Side-chain edits to a minibinder for L-rhamnose 1-epimerase

The target is a bacterial L-rhamnose 1-epimerase.

Target sequence: MFQFRVRPDRLDEYARRHAEVWPEMLRALHETGWENYSIFTRPDGLVVGYFETEDLDAAQAGMAAREVNARWQAEMAEFFDGAGPDAEMDQLTEVFHLETQLAAAEAADAGAAVGHATDRADQADQD

Starting binder: QSPFEVAIRRIREHIARGDRDYLKASAITAEALRLLAENPDDPYAAELKRELRALIKYAFHFQ

A model of the two together, with the target as the first chain:
């Protein structure tokens, strides 16, 4: 998950450009392993991007190697205040994911139930 | 000089010059990925991976 800032006075055009992303860009993102990718905006110019991937380094490098991505970078540059700190993308740390914790909790419960059933089976063999 | 050393130098020079040519950065990245795929155990492979990560952060952050 990433965040960065767009010029607030250009935010409406930024959003319009993302409503009709080039098909070649869409295919490149999919082919390089970007999944469930969404971009969100706030009126003050904050932009948050969320996506899932099996290999973050490969997904980022794969897109960076695509000529269409270089053209997209050139098209998007106008929405940022030059090369200053506001143009830098911040990667955020995930601190909670429901399905991962739930699956671990359910696996632990299933392991306890299997152990309990095994104990009863052993007691039944008292000859 | 090995192709890995050449690729590493291209990345470093691109960043050091402040070069913002996105097509050039894309071409540098594509060549680095090709080298790593063909010779993943090259003595310079780890260094190339680190420099490539730096290039991506430098050149490709507009979404």
């Amino acid at each position: 998950m990433f965040q960065f800032r767009v010029r607030p006075d250009r935010l409406d055009e930024y959003a319009r450009r993302h409503a009709e992303v080039w098909p070649e860009m869409l295919r490149a993102l999919h082919e390089t392993g970007w999944e469930n990718y969404s971009i969100f905006t706030r009126p003050d110019g904050l932009v948050v991007g969320y996506f899932e991937t099996e290999d973050l380094d490969a997904a980022q490098a794969g897109m960076a190697a695509r000529e269409v991505n270089a053209r997209w970078q050139a098209e998007m540059a106008e929405f940022f205040d030059g090369a200053g700190p506001d143009a830098e993308m911040d990667q955020l740390t995930e601190v909670f994911h429901l399905e991962t914790q739930l699956a671990a909790a359910e696996a632990a419960d299933a392991g306890a139930a299997v152990g309990h059933a095994t104990d009863r089976a052993d007691q039944a063999d008292q000859d | 000089q090995s192709p890995f050393e050449v690729a590493i130098r291209r990345i470093r020079e691109h960043i050091a010059r402040g070069d913002r040519d996105y097509l050039k950065a894309s071409a540098i990245t594509a060549e680095a990925l090709r080298l790593l795929a063909e010779n993943p155990d090259d003595p310079y492979a780890a260094e190339l991976k680190r420099e490539l990560r730096a290039l991506i952060k430098y050149a490709f952050h507009f979404q």

All structures and outcomes here are computed predictions, and none is a laboratory measurement.

The first variant combines R20K, Y22L, L23F and A59E in the binder. On its second helix, Y22 rests against target A70, Q73 and A74, and L23 against target E67 and A70, while R20 and A59 only graze the target. The set is predicted to be tolerated, with no net gain, so the starting design remains the running best. L22 keeps the tyrosine's partners, and K20 and F23 reach target P85 and R71, respectively. Binder S26 loses its backbone-directed hydrogen bonds, which may offset those additions.

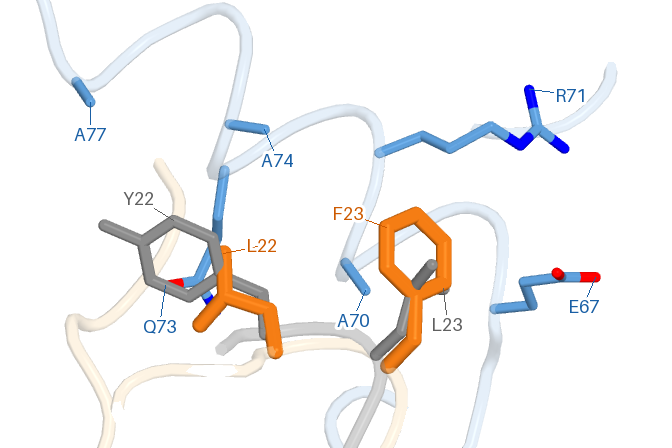
Y22L and L23F near target E67, A70 and Q73, with old side chains gray, new ones orange and target residues blue. In every panel, a dashed line is a polar contact in that particular model; a bond that most other predictions lack is treated as absent in the text.

H61F alters the binder's C-terminal loop, where histidine hydrogen-bonds to the backbone of target A87 and, through its own backbone, to target Q73. The edit is predicted to be neutral and is not kept. Phenylalanine retains the Q73 bond and meets target F80, G84 and P85, apparently an even trade of a polar contact for nonpolar ones.

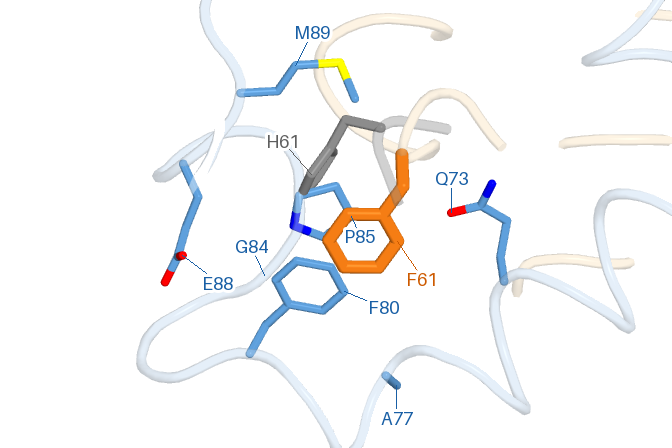
H61F beside target Q73, F80, G84 and P85.

Next come L33F, R53Y, F60R and F62P. Binder L33 touches target A61, and R53 forms a salt bridge with target D57. In the loop, F60 meets target A64 and Q73, and F62 meets target Q73, M76, A77 and F80. The combination is predicted to be severely damaging, leaving no reliable model of the complex. Losing both rings and the charge pair could explain this, but no single edit can be blamed.

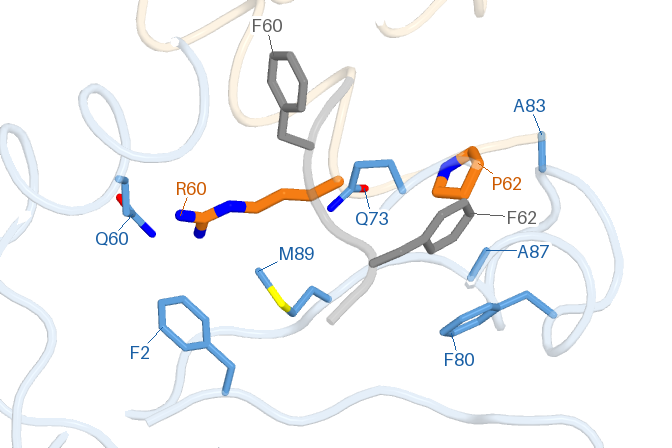
F62P and F60R laid onto the earlier pose, near target Q73, F80 and M89.

S26D replaces a second-helix serine that hydrogen-bonds to the backbone of target A64, A65 and R66. This edit alone is predicted to be highly damaging, and the binder's placement becomes uncertain. Aspartate normally cannot donate a hydrogen bond, so it probably presents a negative charge to carbonyl oxygens that suited the hydroxyl.

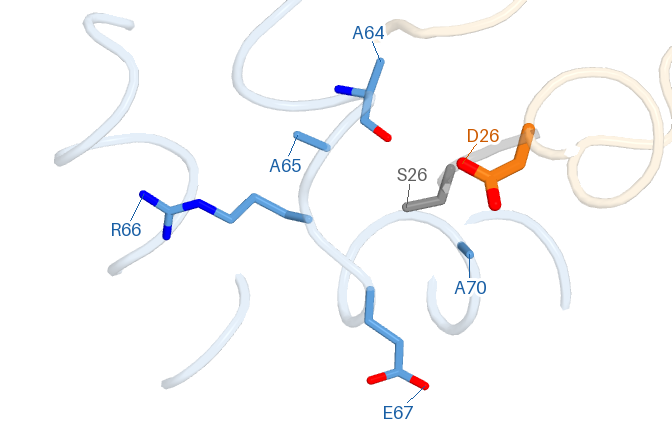
S26D beside target A64, A65 and R66.

Y22H, L33V, R53Y and Q63H change the residues facing target A70, A61 and D57, along with the binder's terminal glutamine, which touches target F4 and hydrogen-bonds to target H18, Y37 and W72. Together they are predicted to be severely damaging, and no trustworthy arrangement emerges. R53Y recurs from the earlier four-edit variant that changed the loop rings, making it a suspect, though it is never tested alone.

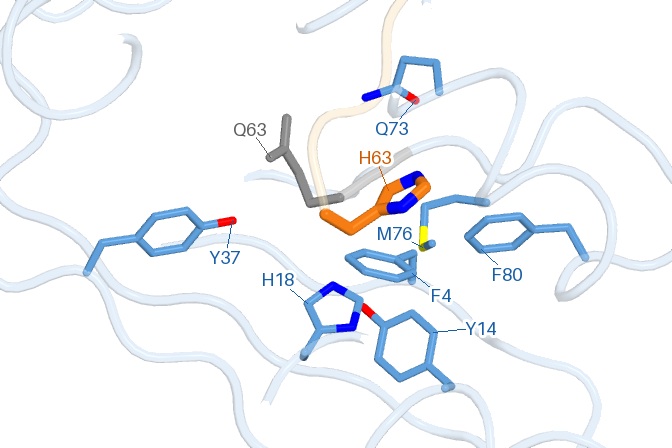
Q63H among target F4, H18 and Y37.

Another variant joins Y22L, T29F, F60L and F62Y, changing both loop phenylalanines, the tyrosine over target A70 and a threonine set against target A64 and A65. The result is predicted to be very damaging, with the docking unresolved. A ring at position 29 may crowd the target helix, although the loop edits could also be responsible.

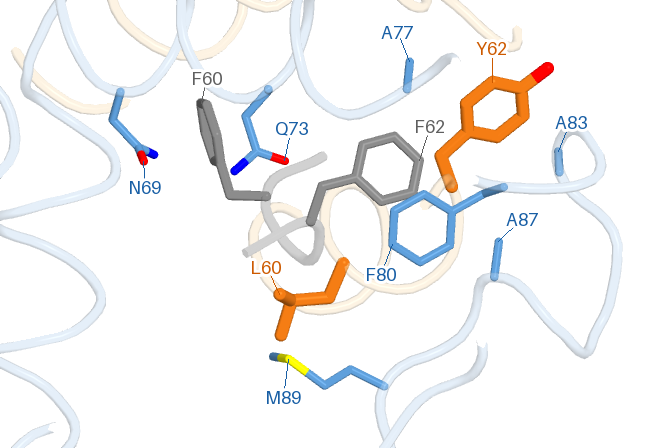
F62Y and F60L laid onto the earlier pose, near target Q73, A77 and F80.

L23Y, L33S, F60W and F62S replace the leucines facing target A70 and A61 and the phenylalanines around target Q73. This group is also predicted to be severely damaging, yielding no dependable complex. The serines strip away nonpolar surface, a plausible cause that cannot be separated from the other edits.

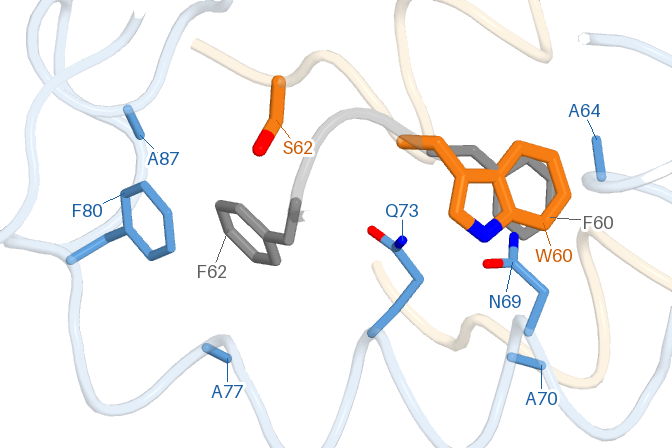
F60W and F62S laid onto the earlier pose, near target A64, Q73 and F80.

T29S removes a methyl group from the binder threonine lying against target A64 and A65. It is predicted to be advantageous and becomes the running best. Serine still touches A64, and binder A30 now meets A65, although S26 loses its bond to that residue. The smaller side chain probably lets the helices settle together more comfortably.

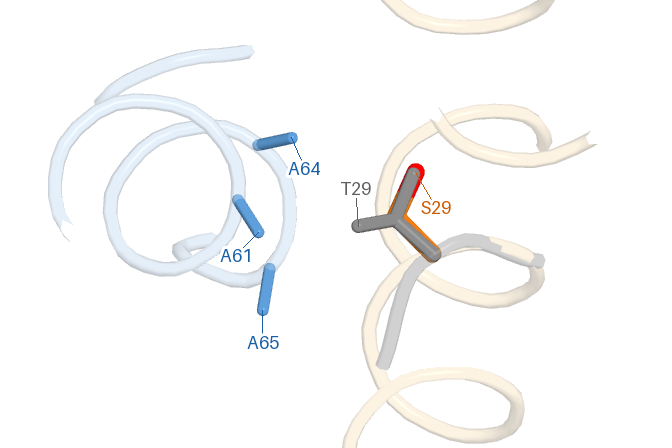
T29S facing target A61, A64 and A65.

Q63V edits the binder's terminus, which in the current model touches target F2, F4 and M89 and hydrogen-bonds to target Y14, H18 and Y37. The change is predicted to be damaging and is set aside. Valine sits instead by target M25, L29 and Y37, and binder F62 loses target M76. In this background, losing the amide seems to displace the tail.

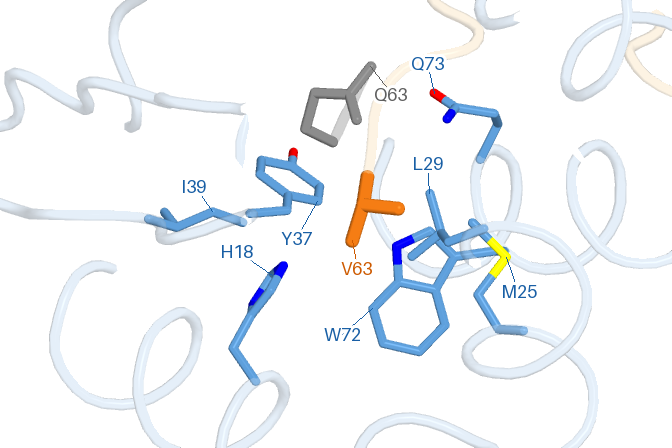
Q63V near target M25, L29 and Y37.

L23G removes the binder side chain that covers target E67 and A70. The effect is predicted to be strongly damaging, with no credible binding geometry. Glycine offers little contact surface and favors helices poorly, and either shortcoming could matter.

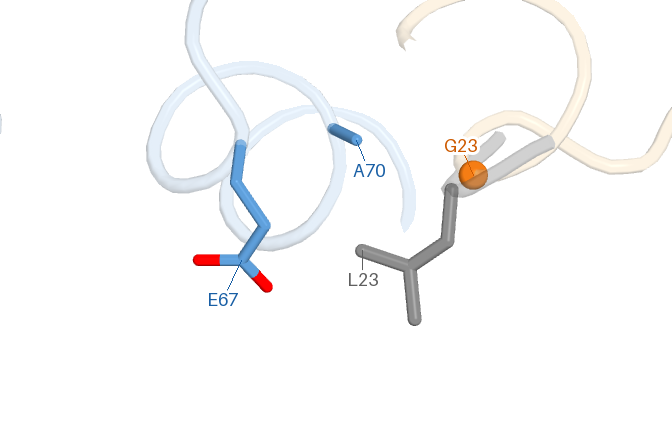
L23G opposite target E67 and A70.

L52F enlarges a leucine on the binder's third helix that only brushes target A61. It too is predicted to be severely damaging, and the complex cannot be modelled with confidence. So marginal a contact does not explain the loss, though the ring might disturb the binder's own helix packing.

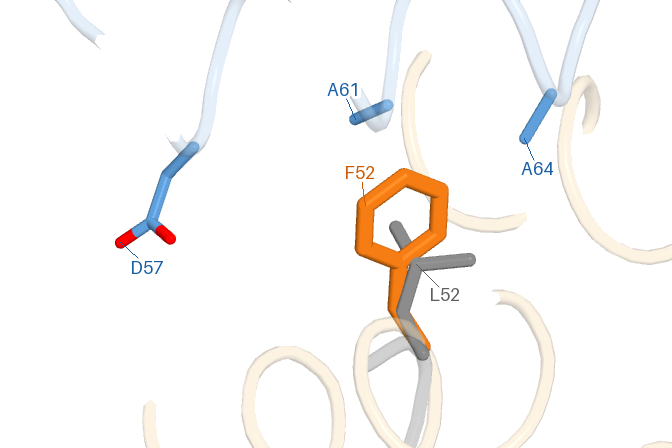
L52F laid onto the earlier pose, near target D57, A61 and A64.

F60W, now alone, enlarges the loop ring that lies against target A64 and Q73. The edit is predicted to be tolerated without benefit, and the running best is unchanged. Tryptophan contacts target M89 instead, while binder S26 loses its bond to target A64. The loop seems able to accommodate a larger ring by shifting it.

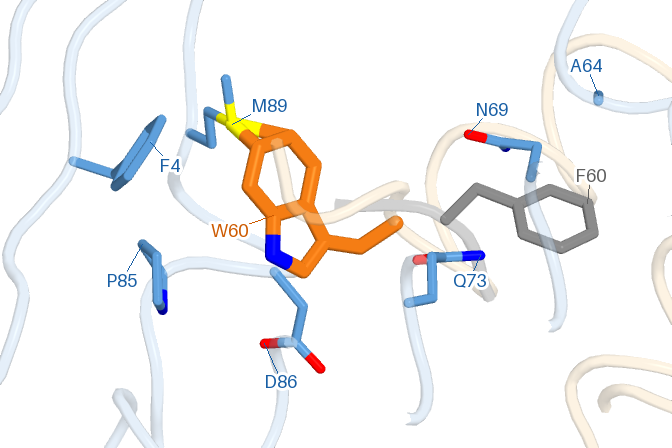
F60W among target A64, Q73 and M89.

L33V, also alone, shortens the second-helix leucine touching target A61. This is predicted to be advantageous, and it joins T29S in the running best. Valine keeps A61 and adds target A65, suggesting that a compact side chain fits this flat, alanine-rich face.

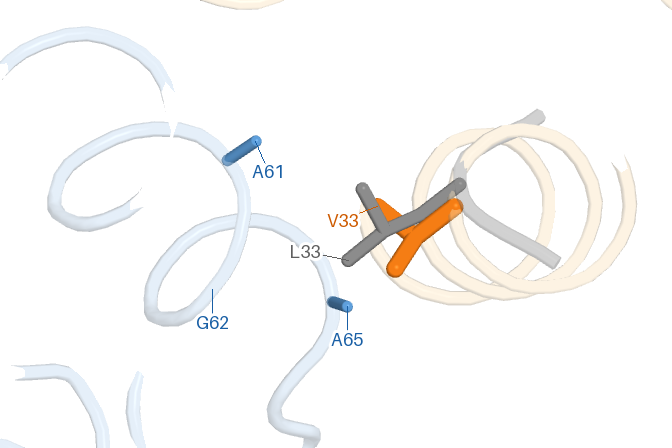
L33V against target A61, G62 and A65.

H61W replaces the binder histidine, which now rests by target P85 and A87. The prediction is that it is damaging, so it is not kept. Tryptophan leaves those partners for target F80 and M89, perhaps because the loop, as it stands, cannot seat the larger ring well.

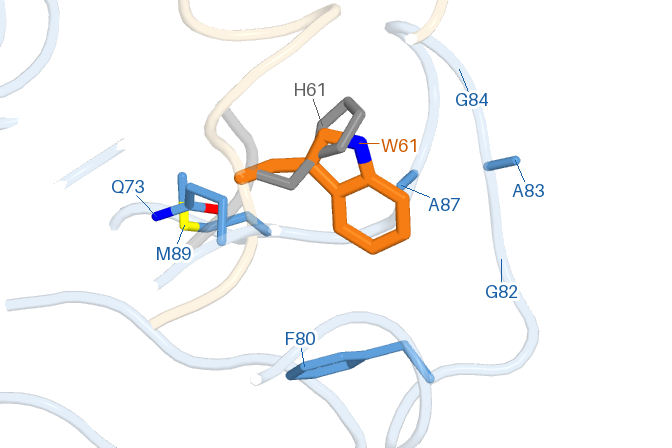
H61W near target F80, G84 and M89.

A30H puts a ring where the binder's alanine meets target A65. The edit is predicted to be heavily damaging, with the binder's position left undefined. There is probably too little room between the helices for histidine.

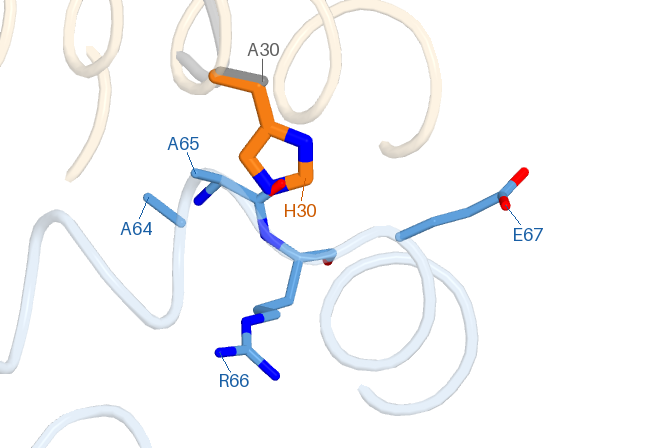
A30H laid onto the earlier pose, near target A64, A65 and R66.

Y22L, R53M, H61W and Q63V are then combined. Beforehand, binder Y22 covers target A70, Q73 and A74, R53 pairs with target D57, H61 touches target P85 and A87, and Q63 has only glancing contacts in the current model. The variant is predicted to be advantageous and becomes the running best.

L22 keeps target A70 and Q73. M53 stays against target D57 while binder K49 takes over the salt bridge. W61 spreads across target Q73, A77, F80 and A83 to P85, and the backbones of W61 and binder A59 hydrogen-bond to Q73. V63 nestles against target F4, M76 and F80, with backbone bonds to target Y14 and H18. Binder L23 gives up target A70, and F60 gives up target Q73. H61W and Q63V were each predicted to be damaging alone, so they may help seat each other, but the other edits could contribute and none can take sole credit.

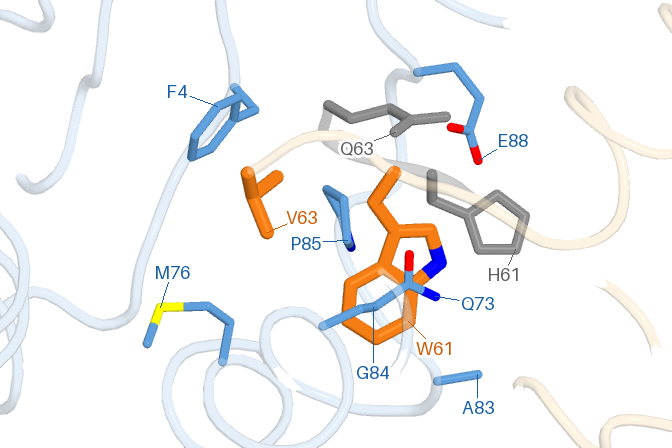
Q63V and H61W near target F4, Q73, M76 and P85, with the old binder laid onto the new pose.

This design, carrying Y22L, T29S, L33V, R53M, H61W and Q63V, is the overall best and is predicted to be far better than the start.

Final binder: QSPFEVAIRRIREHIARGDRDLLKASAISAEAVRLLAENPDDPYAAELKRELMALIKYAFWFV

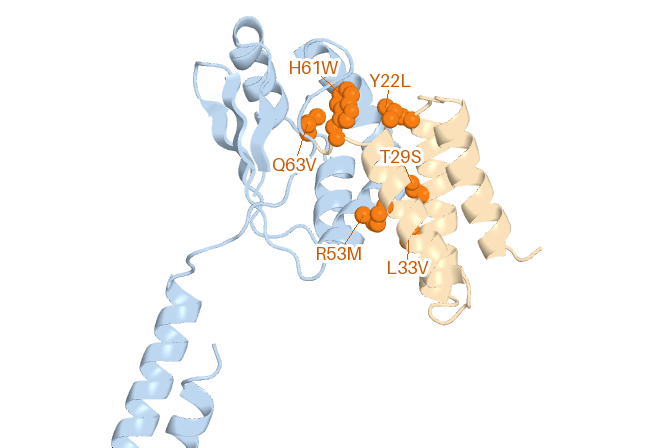
The whole final complex, with the target pale blue, the binder pale orange and side chains that differ from the start as orange spheres.

The predictions favor compact side chains against target A61, A64 and A65: serine at binder position 29, alanine at 30 and valine at 33, with a serine at 26 bonding to the target backbone. Leucines suit positions 22 and 23, I56 covers target Q60, A61 and A64, and a positive side chain at 49 or 53 pairs with target D57. The tail does best with aromatic residues at 60 to 62 and valine at 63, with W61 and V63 favored only in the combination tested. There, F62 contacts target W34, Q60, M63, N69 and M89, while backbone bonds hold the binder to target Q73, Y14 and H18. The models argue against aspartate at 26, glycine at 23 and rings at 30 or 52. Less certainly, since it occurred only alongside other edits, they also disfavor replacing F62.